# Reshaping a nanobody against ImuA

The starting design is a 119-residue nanobody modelled against ImuA, a protein from Alphaproteobacteria.

Target sequence: MSADLFSSFPLRKARVHEVLGPAAVSFAAVTAAQAGAGLLWVREGWRGEMPNPVGLSPYFDPSTLLVAQVKTQADGLAVMEEALRDGALPLVVIELGQPLGLTPGRRLQLAAQAGQSTGLCLISDGMGSNAAETRWQCAPVFDPVFDPGDSTLQRWDLIKNKSGTLGAWHVRWDTASRRLRMVSPAGK

Starting nanobody: QVQLQESGGGLVQAGGSLRLSCAASGIAFRAAFGAWYRQTPGKQRERIAIILTSGFTAYVDSVKGRFTISRDDAKNTMYLQMNSLIPEDTAVYYCNLGLLSSGRLEDFWGRGTQVTVSS

Computed backbone of the complex, before any changes:
Amino acid sequence: MSADLFSSFPLRKARVHEVLGPAAVSFAAVTAAQAGAGLLWVREGWRGEMPNPVGLSPYFDPSTLLVAQVKTQADGLAVMEEALRDGALPLVVIELGQPLGLTPGRRLQLAAQAGQSTGLCLISDGMGSNAAETRWQCAPVFDPVFDPGDSTLQRWDLIKNKSGTLGAWHVRWDTASRRLRMVSPAGK
Amino acid sequence: QVQLQESGGGLVQAGGSLRLSCAASGIAFRAAFGAWYRQTPGKQRERIAIILTSGFTAYVDSVKGRFTISRDDAKNTMYLQMNSLIPEDTAVYYCNLGLLSSGRLEDFWGRGTQVTVSS
Repeated sequence: MSADLFSSFPLRKARVHEVLGPAAVSFAAVTAAQAGAGLLWVREGWRGEMPNPVGLSPYFDPSTLLVAQVKTQADGLAVMEEALRDGALPLVVIELGQPLGLTPGRRLQLAAQAGQSTGLCLISDGMGSNAAETRWQCAPVFDPVFDPGDSTLQRWDLIKNKSGTLGAWHVRWDTASRRLRMVSPAGK
Repeated sequence: QVQLQESGGGLVQAGGSLRLSCAASGIAFRAAFGAWYRQTPGKQRERIAIILTSGFTAYVDSVKGRFTISRDDAKNTMYLQMNSLIPEDTAVYYCNLGLLSSGRLEDFWGRGTQVTVSS
């Protein structure tokens, strides 16, 4: 059970993955920390400003974040596909507001393979593509041992995995070492 | 052979503007991933703006709204328009072209141009 987390994370390169849940942005930030410098974040302009840079700084230097604001999801997918195919950036993240169908999802997978880059789609429940390599559901977990304000305990559920086993884990991001630590397997 | 030549750097007062140019020979900008980097002494070169082959652009937060990357395919030249300059923008600026071939990114660099912003 616990061995499967690190067989599935860090995310497989040259593939596109999905994440949902209240800790999805946190999952994306951990992914960016593992991928190194060079993150493009694609979002529609109506969503407003990016998450607070202070909230991202435990994971990576937010001053290196490239942001593409687009008018529509179709434009965002076109930008993501091109950036994945170009291969100049190791990670491309997109926030999706509408379901991603199989055909657009397959195009993203082909682009990631061509560029040897990693894609991550932030989705809402029920919006995923069958083309996704993995899909993760992430949420903060109340930790009664620690007071609020410093908790990094989260539950990560691997709810889709093309290449293998599903699973769930409690994880913690160690800010000092910048490493993801599996705290325990999660039940259920 | 691919050559990139930056120009337009220099000394400017805070609040001022400069336009950097990067002329290319041996490769077409429309066929490649374009970027501007900058470097201050003792630090790693940082990518601050990109332009995709489609013409789409993205920026780091520190320059967003002040800097604009563009290209002119007819002149085979990439530009960086730099407005509202602050002393923290003082650096050597490099143009970069990336070309993906057979799954491998090949980078081409200019020699750099100094930008100095006085307070």

Numbering runs sequentially along each chain, without an antibody scheme. Every structure and every effect on binding here is computed, and none is measured.

The nanobody's CDR2 loop lies across a target strand and helix. Its I50, F56 and A58 cover a hydrophobic patch that includes the target's L66, A68 and V79, while its Y59 pairs backbone to backbone with the target's V67. Binder residues L52, T53 and S54 gather around the helix's E82. Nearby, F33 in CDR1 rests on the target's D86 and A88, and CDR3 reaches the target's A88 and G115. The framework adds contacts through V60 and K64.

Each mutant is built on, and compared with, the best design so far: the baseline.

## F33A+T53S+E106F

Does F33A+T53S+E106F compromise recognition of the target? Yes, predicted recognition suffers. The binder loses the ring that covers the target's D86 and A88, trims a threonine bonded to E82, and turns a CDR3 acid with no lasting contact into an aromatic. No reliable pose emerges, and the blame cannot be divided.

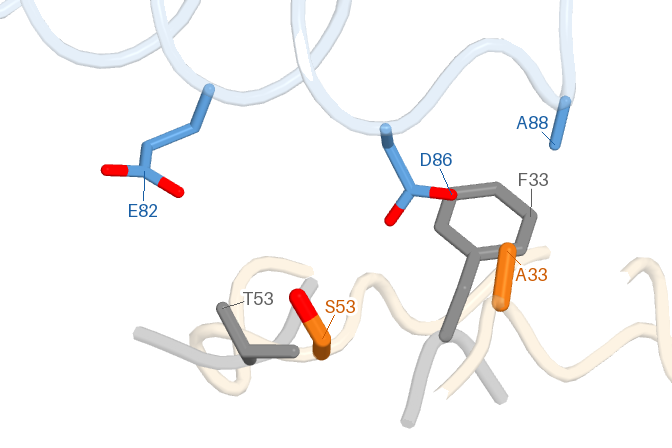
F33A and T53S beside target E82, D86 and A88, with old side chains gray, new ones orange and target residues blue. Here and below, any dashes link polar atoms that lie close in one sampled model; the text follows the consensus of the predictions, so the two can differ.

## I50T

How does I50T fare against the baseline? It is predicted to fare worse. The binder's I50 sits against the target's L66, and with threonine the complex becomes uncertain. A shorter side chain bearing a hydroxyl is probably a poor partner for that leucine.

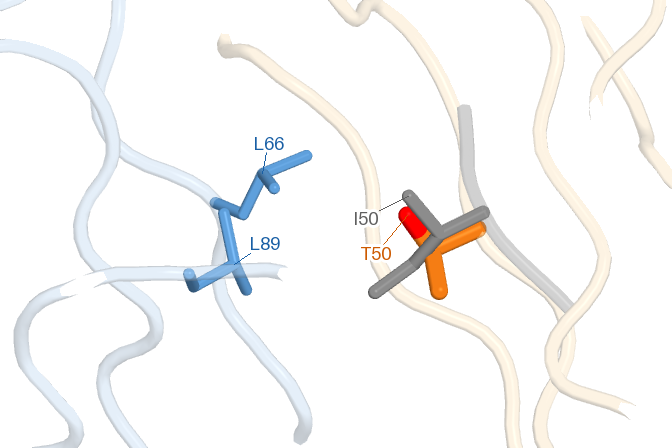
I50T with target L66 and L89.

## S54T+F56L+G103W

True or false: S54T+F56L+G103W would favor binding. False; predicted binding falls sharply. The mutant adds a methyl beside the target's E82, replaces the ring covering its A68, V70 and V79, and puts tryptophan where a CDR3 glycine grazes its Q116. Crowding or lost packing could explain why no dependable pose remains.

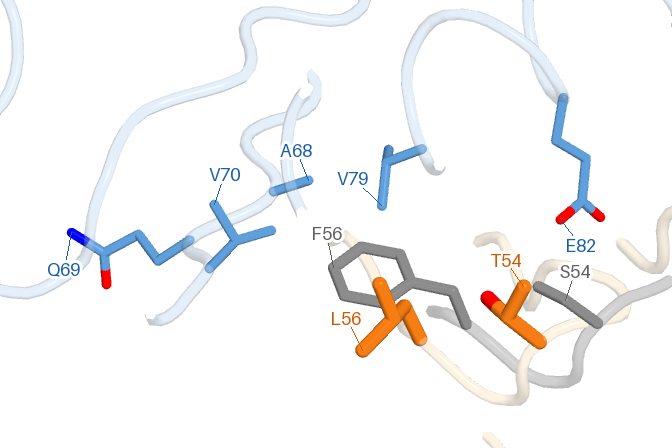
F56L and S54T with target A68, Q69, V70, V79 and E82.

## F33A+T53S+S102G

Does F33A+T53S+S102G compromise recognition? No, predicted recognition is about the same, and the baseline stays. The binder's A33 only brushes the target's D86 and A88, while S53 moves its hydrogen bonds from E82 to D86. Position 102 makes no lasting contact either way. The binder's I50 gains the target's L89, but L52, F56 and A58 each lose a contact, so gains and losses may cancel. Since the first mutant shares two of these substitutions, their different outcomes trace to CDR3.

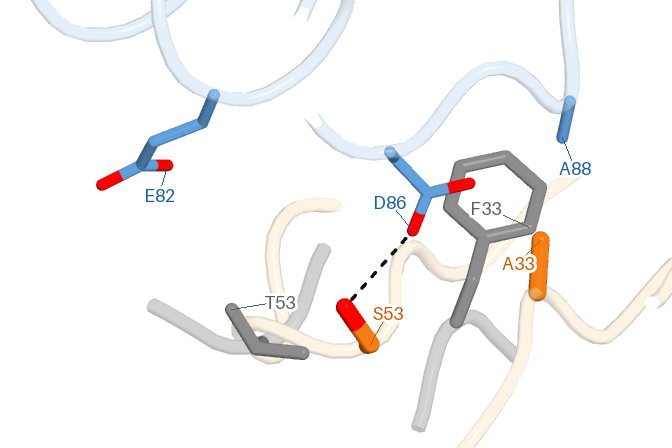
F33A and T53S with target E82, D86 and A88.

## S54G

How does S54G compare with the baseline? It is predicted to fare far better, and becomes the new baseline. The binder gives up serine's side-chain hydrogen bond to the target's E82 but keeps the backbone one. Its F56 shifts from the target's V70 toward A78 and E82, and its L105 leaves A88. Glycine allows backbone angles that other residues resist, so it may let CDR2 settle more comfortably against the helix.

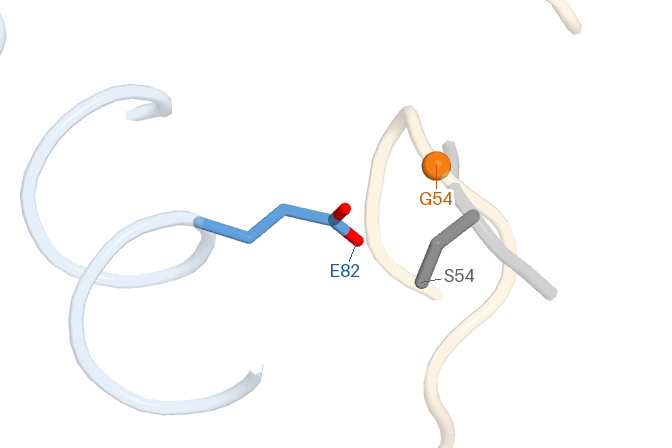
S54G beside target E82.

## A58V

True or false: A58V would favor binding. False; the model strongly disfavors it. The binder's A58 lies against A68 on the target strand, and valine leaves no convincing pose. Two extra methyl groups probably hold apart chains that need to approach closely.

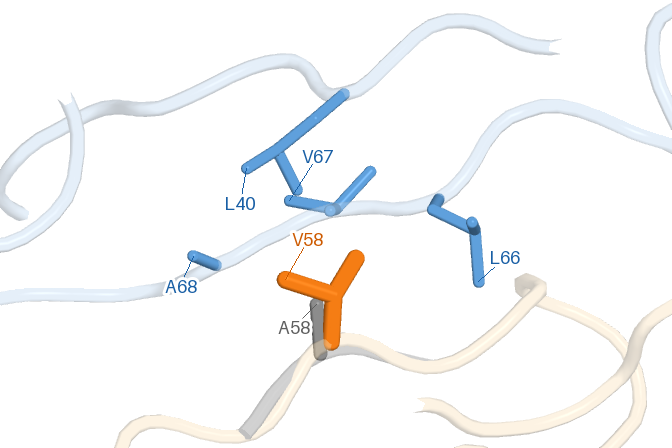
A58V laid onto the earlier design's pose, with target L40, L66, V67 and A68.

## Y59G

Does Y59G compromise recognition? Yes, in the prediction it does. The binder's backbone hydrogen bond to the target's V67 disappears, leaving glycine in faint contact with L65, L66 and V67. New packing of binder D61 on target M50, and binder L105 on target A88, does not compensate. Glycine's flexibility may loosen a stretch that needs to stay extended.

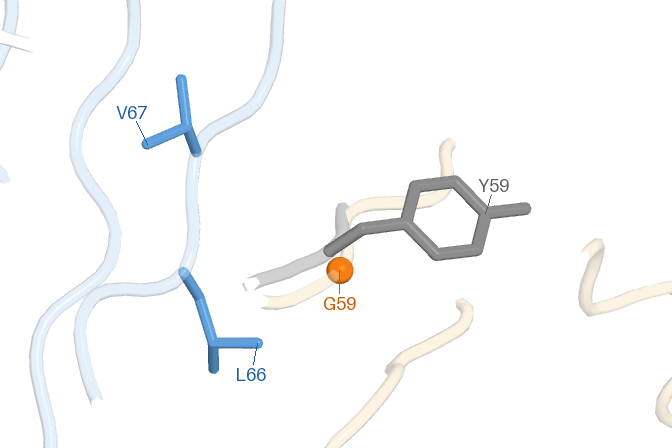
Y59G with target L66 and V67.

## F33A

How does F33A fare on its own? It is predicted to fare far worse. Without the binder's ring on the target's D86 and A88, the model finds no trustworthy pose. A lone methyl seems too small to fill the space. The earlier mutant that tolerates alanine differs at positions 53, 54 and 102, so context evidently matters.

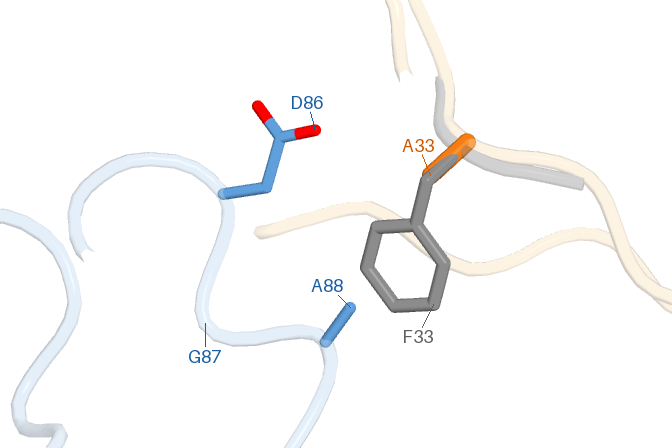
F33A laid onto the earlier design's pose, with target D86, G87 and A88.

## F33V

True or false: F33V would favor binding. True, the prediction improves, and F33V joins the baseline. Valine keeps both contacts, with the target's D86 and A88, and the binder's L105 returns to A88. A compact, branched side chain may fill this spot while letting CDR3 come closer.

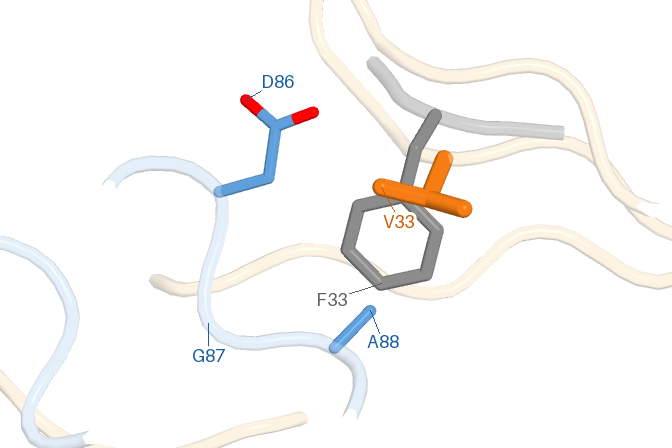
F33V with target D86, G87 and A88.

## G54F+Y59W+L100G

Does G54F+Y59W+L100G compromise recognition? Yes, the predicted loss is large. The binder gains a ring at the glycine facing the target's E82, enlarges the residue paired with V67, and drops the leucine resting on G115. The pose is no longer credible. Losing the helpful glycine is a plausible cause, though it is not isolated here.

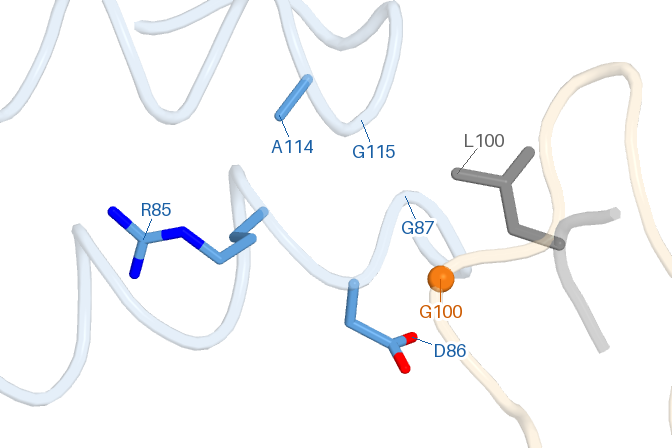
L100G with target R85, D86, G87, A114 and G115.

## A31L

How does A31L fare against the baseline? It is predicted to do about equally well, and is not kept. Neither alanine nor leucine at this CDR1 position makes lasting contact with the target, so the added hydrophobic surface apparently has nothing to cover.

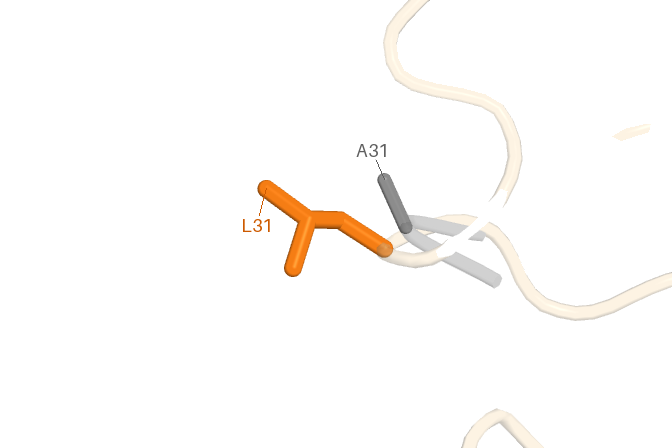
A31L, with no target residue close enough to be drawn.

## L52V+G55P+Y59P

True or false: L52V+G55P+Y59P would favor binding. False; it is expected to hurt badly. The substitutions shorten the binder leucine lying on the target's E82 and A83, and put prolines at two positions whose backbones bond to E82 and V67. No clear pose survives. Proline has no backbone NH and restricts the chain, making both prolines suspects.

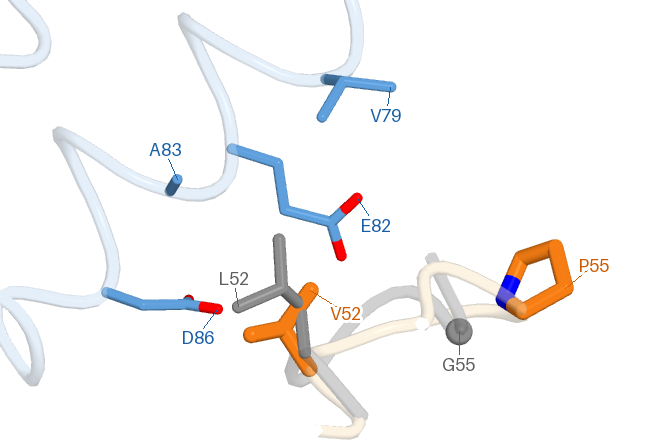
L52V and G55P laid onto the earlier design's pose, with target V79, E82, A83 and D86.

## F56R

Does F56R compromise recognition? Yes, predicted recognition drops steeply. The binder's F56 lies on the target's A78, V79 and E82, and with arginine the model cannot settle on a pose. Although E82 offers an opposite charge, a long, charged side chain probably fits poorly in these largely hydrophobic surroundings.

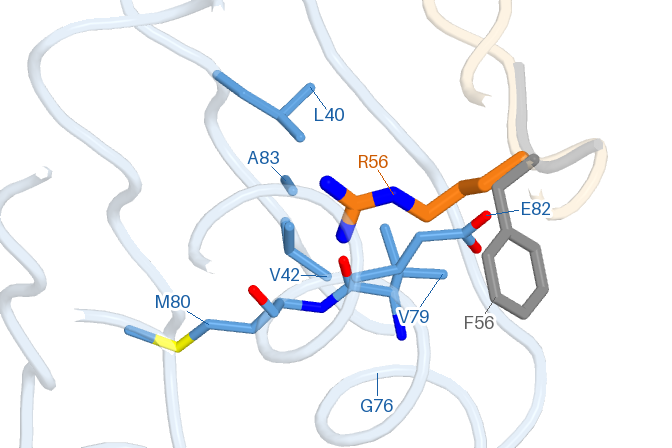
F56R laid onto the earlier design's pose, with target L40, V42, G76, V79, M80, E82 and A83.

## Y59D

How does Y59D compare with the baseline? The prediction is about level, so tyrosine stays. Aspartate preserves the binder's backbone hydrogen bond to the target's V67. Set beside Y59G, this suggests that the backbone pairing matters more than the aromatic ring.

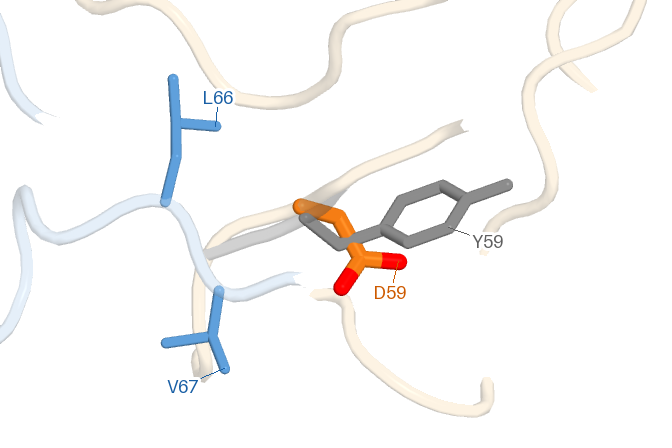
Y59D with target L66 and V67.

## V33L

True or false: V33L would favor binding. False; predicted binding is much poorer. The binder's leucine still reaches the target's A88 but loses D86. Size alone cannot explain this, since the larger phenylalanine holds both contacts. Shape probably matters, as leucine branches farther from the backbone than valine and lacks a flat ring.

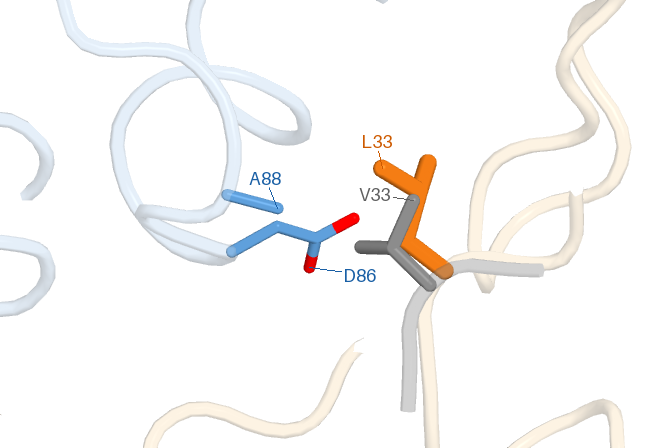
V33L with target D86 and A88.

## F56G+G98S+L100R

Does F56G+G98S+L100R compromise recognition? No, predicted recognition improves, and all three substitutions enter the baseline. The binder's G56 trades ring packing for a backbone hydrogen bond to the target's E82, while its A58 gains contact with L66 and V67. In CDR3, S98 now grazes the target's A88. R100 keeps leucine's contact with the target's G115 and adds hydrogen bonds to the backbones of G87 and G115.

Arginine suits exposed backbone carbonyls, and removing the ring may let CDR2 lie closer. Still, no substitution here is tested alone, so the credit is shared.

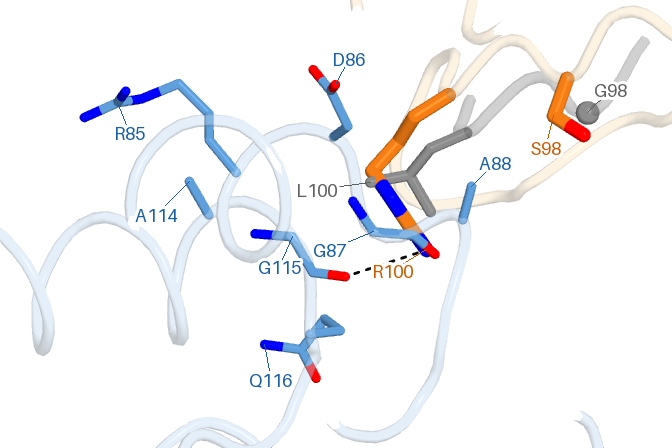
L100R and G98S with target R85, D86, G87, A88, A114, G115 and Q116.

## I50P+T57L+S98L

How does I50P+T57L+S98L fare against the baseline? It is predicted to fare far worse. Proline replaces the binder isoleucine on the target's L66, and leucines replace two residues that only skim the target, T57 near V67 and A68, and S98 near A88. No well-defined pose results. A distorted backbone or crowding could each be responsible.

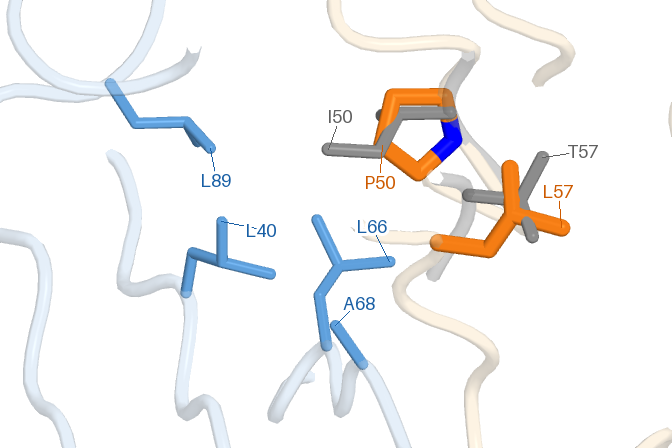
T57L and I50P laid onto the earlier design's pose, with target L40, L66, A68 and L89.

## The resulting design

The best design overall carries F33V+S54G+F56G+G98S+L100R. It is predicted to bind far better than the starting nanobody, with a confidently modelled interface.

Final sequence: QVQLQESGGGLVQAGGSLRLSCAASGIAFRAAVGAWYRQTPGKQRERIAIILTGGGTAYVDSVKGRFTISRDDAKNTMYLQMNSLIPEDTAVYYCNLSLRSSGRLEDFWGRGTQVTVSS

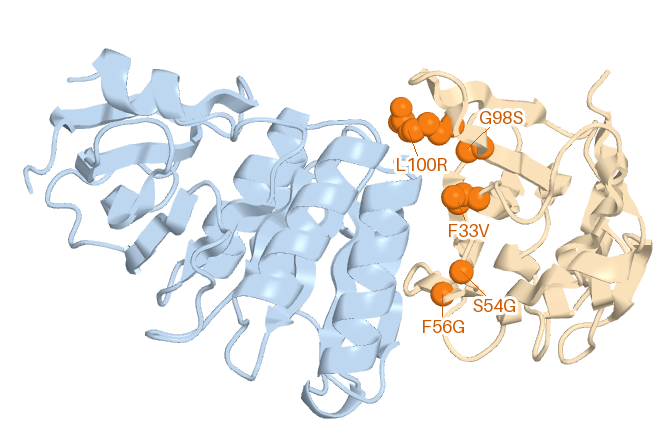
The whole final complex, with the target pale blue, the binder pale orange and side chains that differ from the start as orange spheres.

## What ImuA wants from a binder

Along the target's L66 to Q69 strand, the predictions favor a close fit: hydrophobic isoleucine at binder position 50, small alanine at 58, and a residue at 59 that preserves backbone pairing with V67, as tyrosine and aspartate do. The binder's R47, V60 and K64 support this region from the framework.

At the helix, they favor a glycine-rich CDR2 that offers its backbone to the target's E82. The evidence is clearest for binder G54, while G56 is supported only alongside other substitutions. The binder's L52 covers E82 and A83, and its T53 ends up hydrogen bonding to D86.

Over the target's D86 and A88, valine is the preferred residue at binder position 33, with L105 also resting on A88. Arginine at binder position 100 reaches the backbones of the target's G87 and G115, though its separate contribution is unknown.

As single substitutions in the binder, the predictions disfavor alanine or leucine at 33, threonine at 50, arginine at 56, valine at 58 and glycine at 59. Prolines in and around CDR2 also look risky, although they appear only in combinations.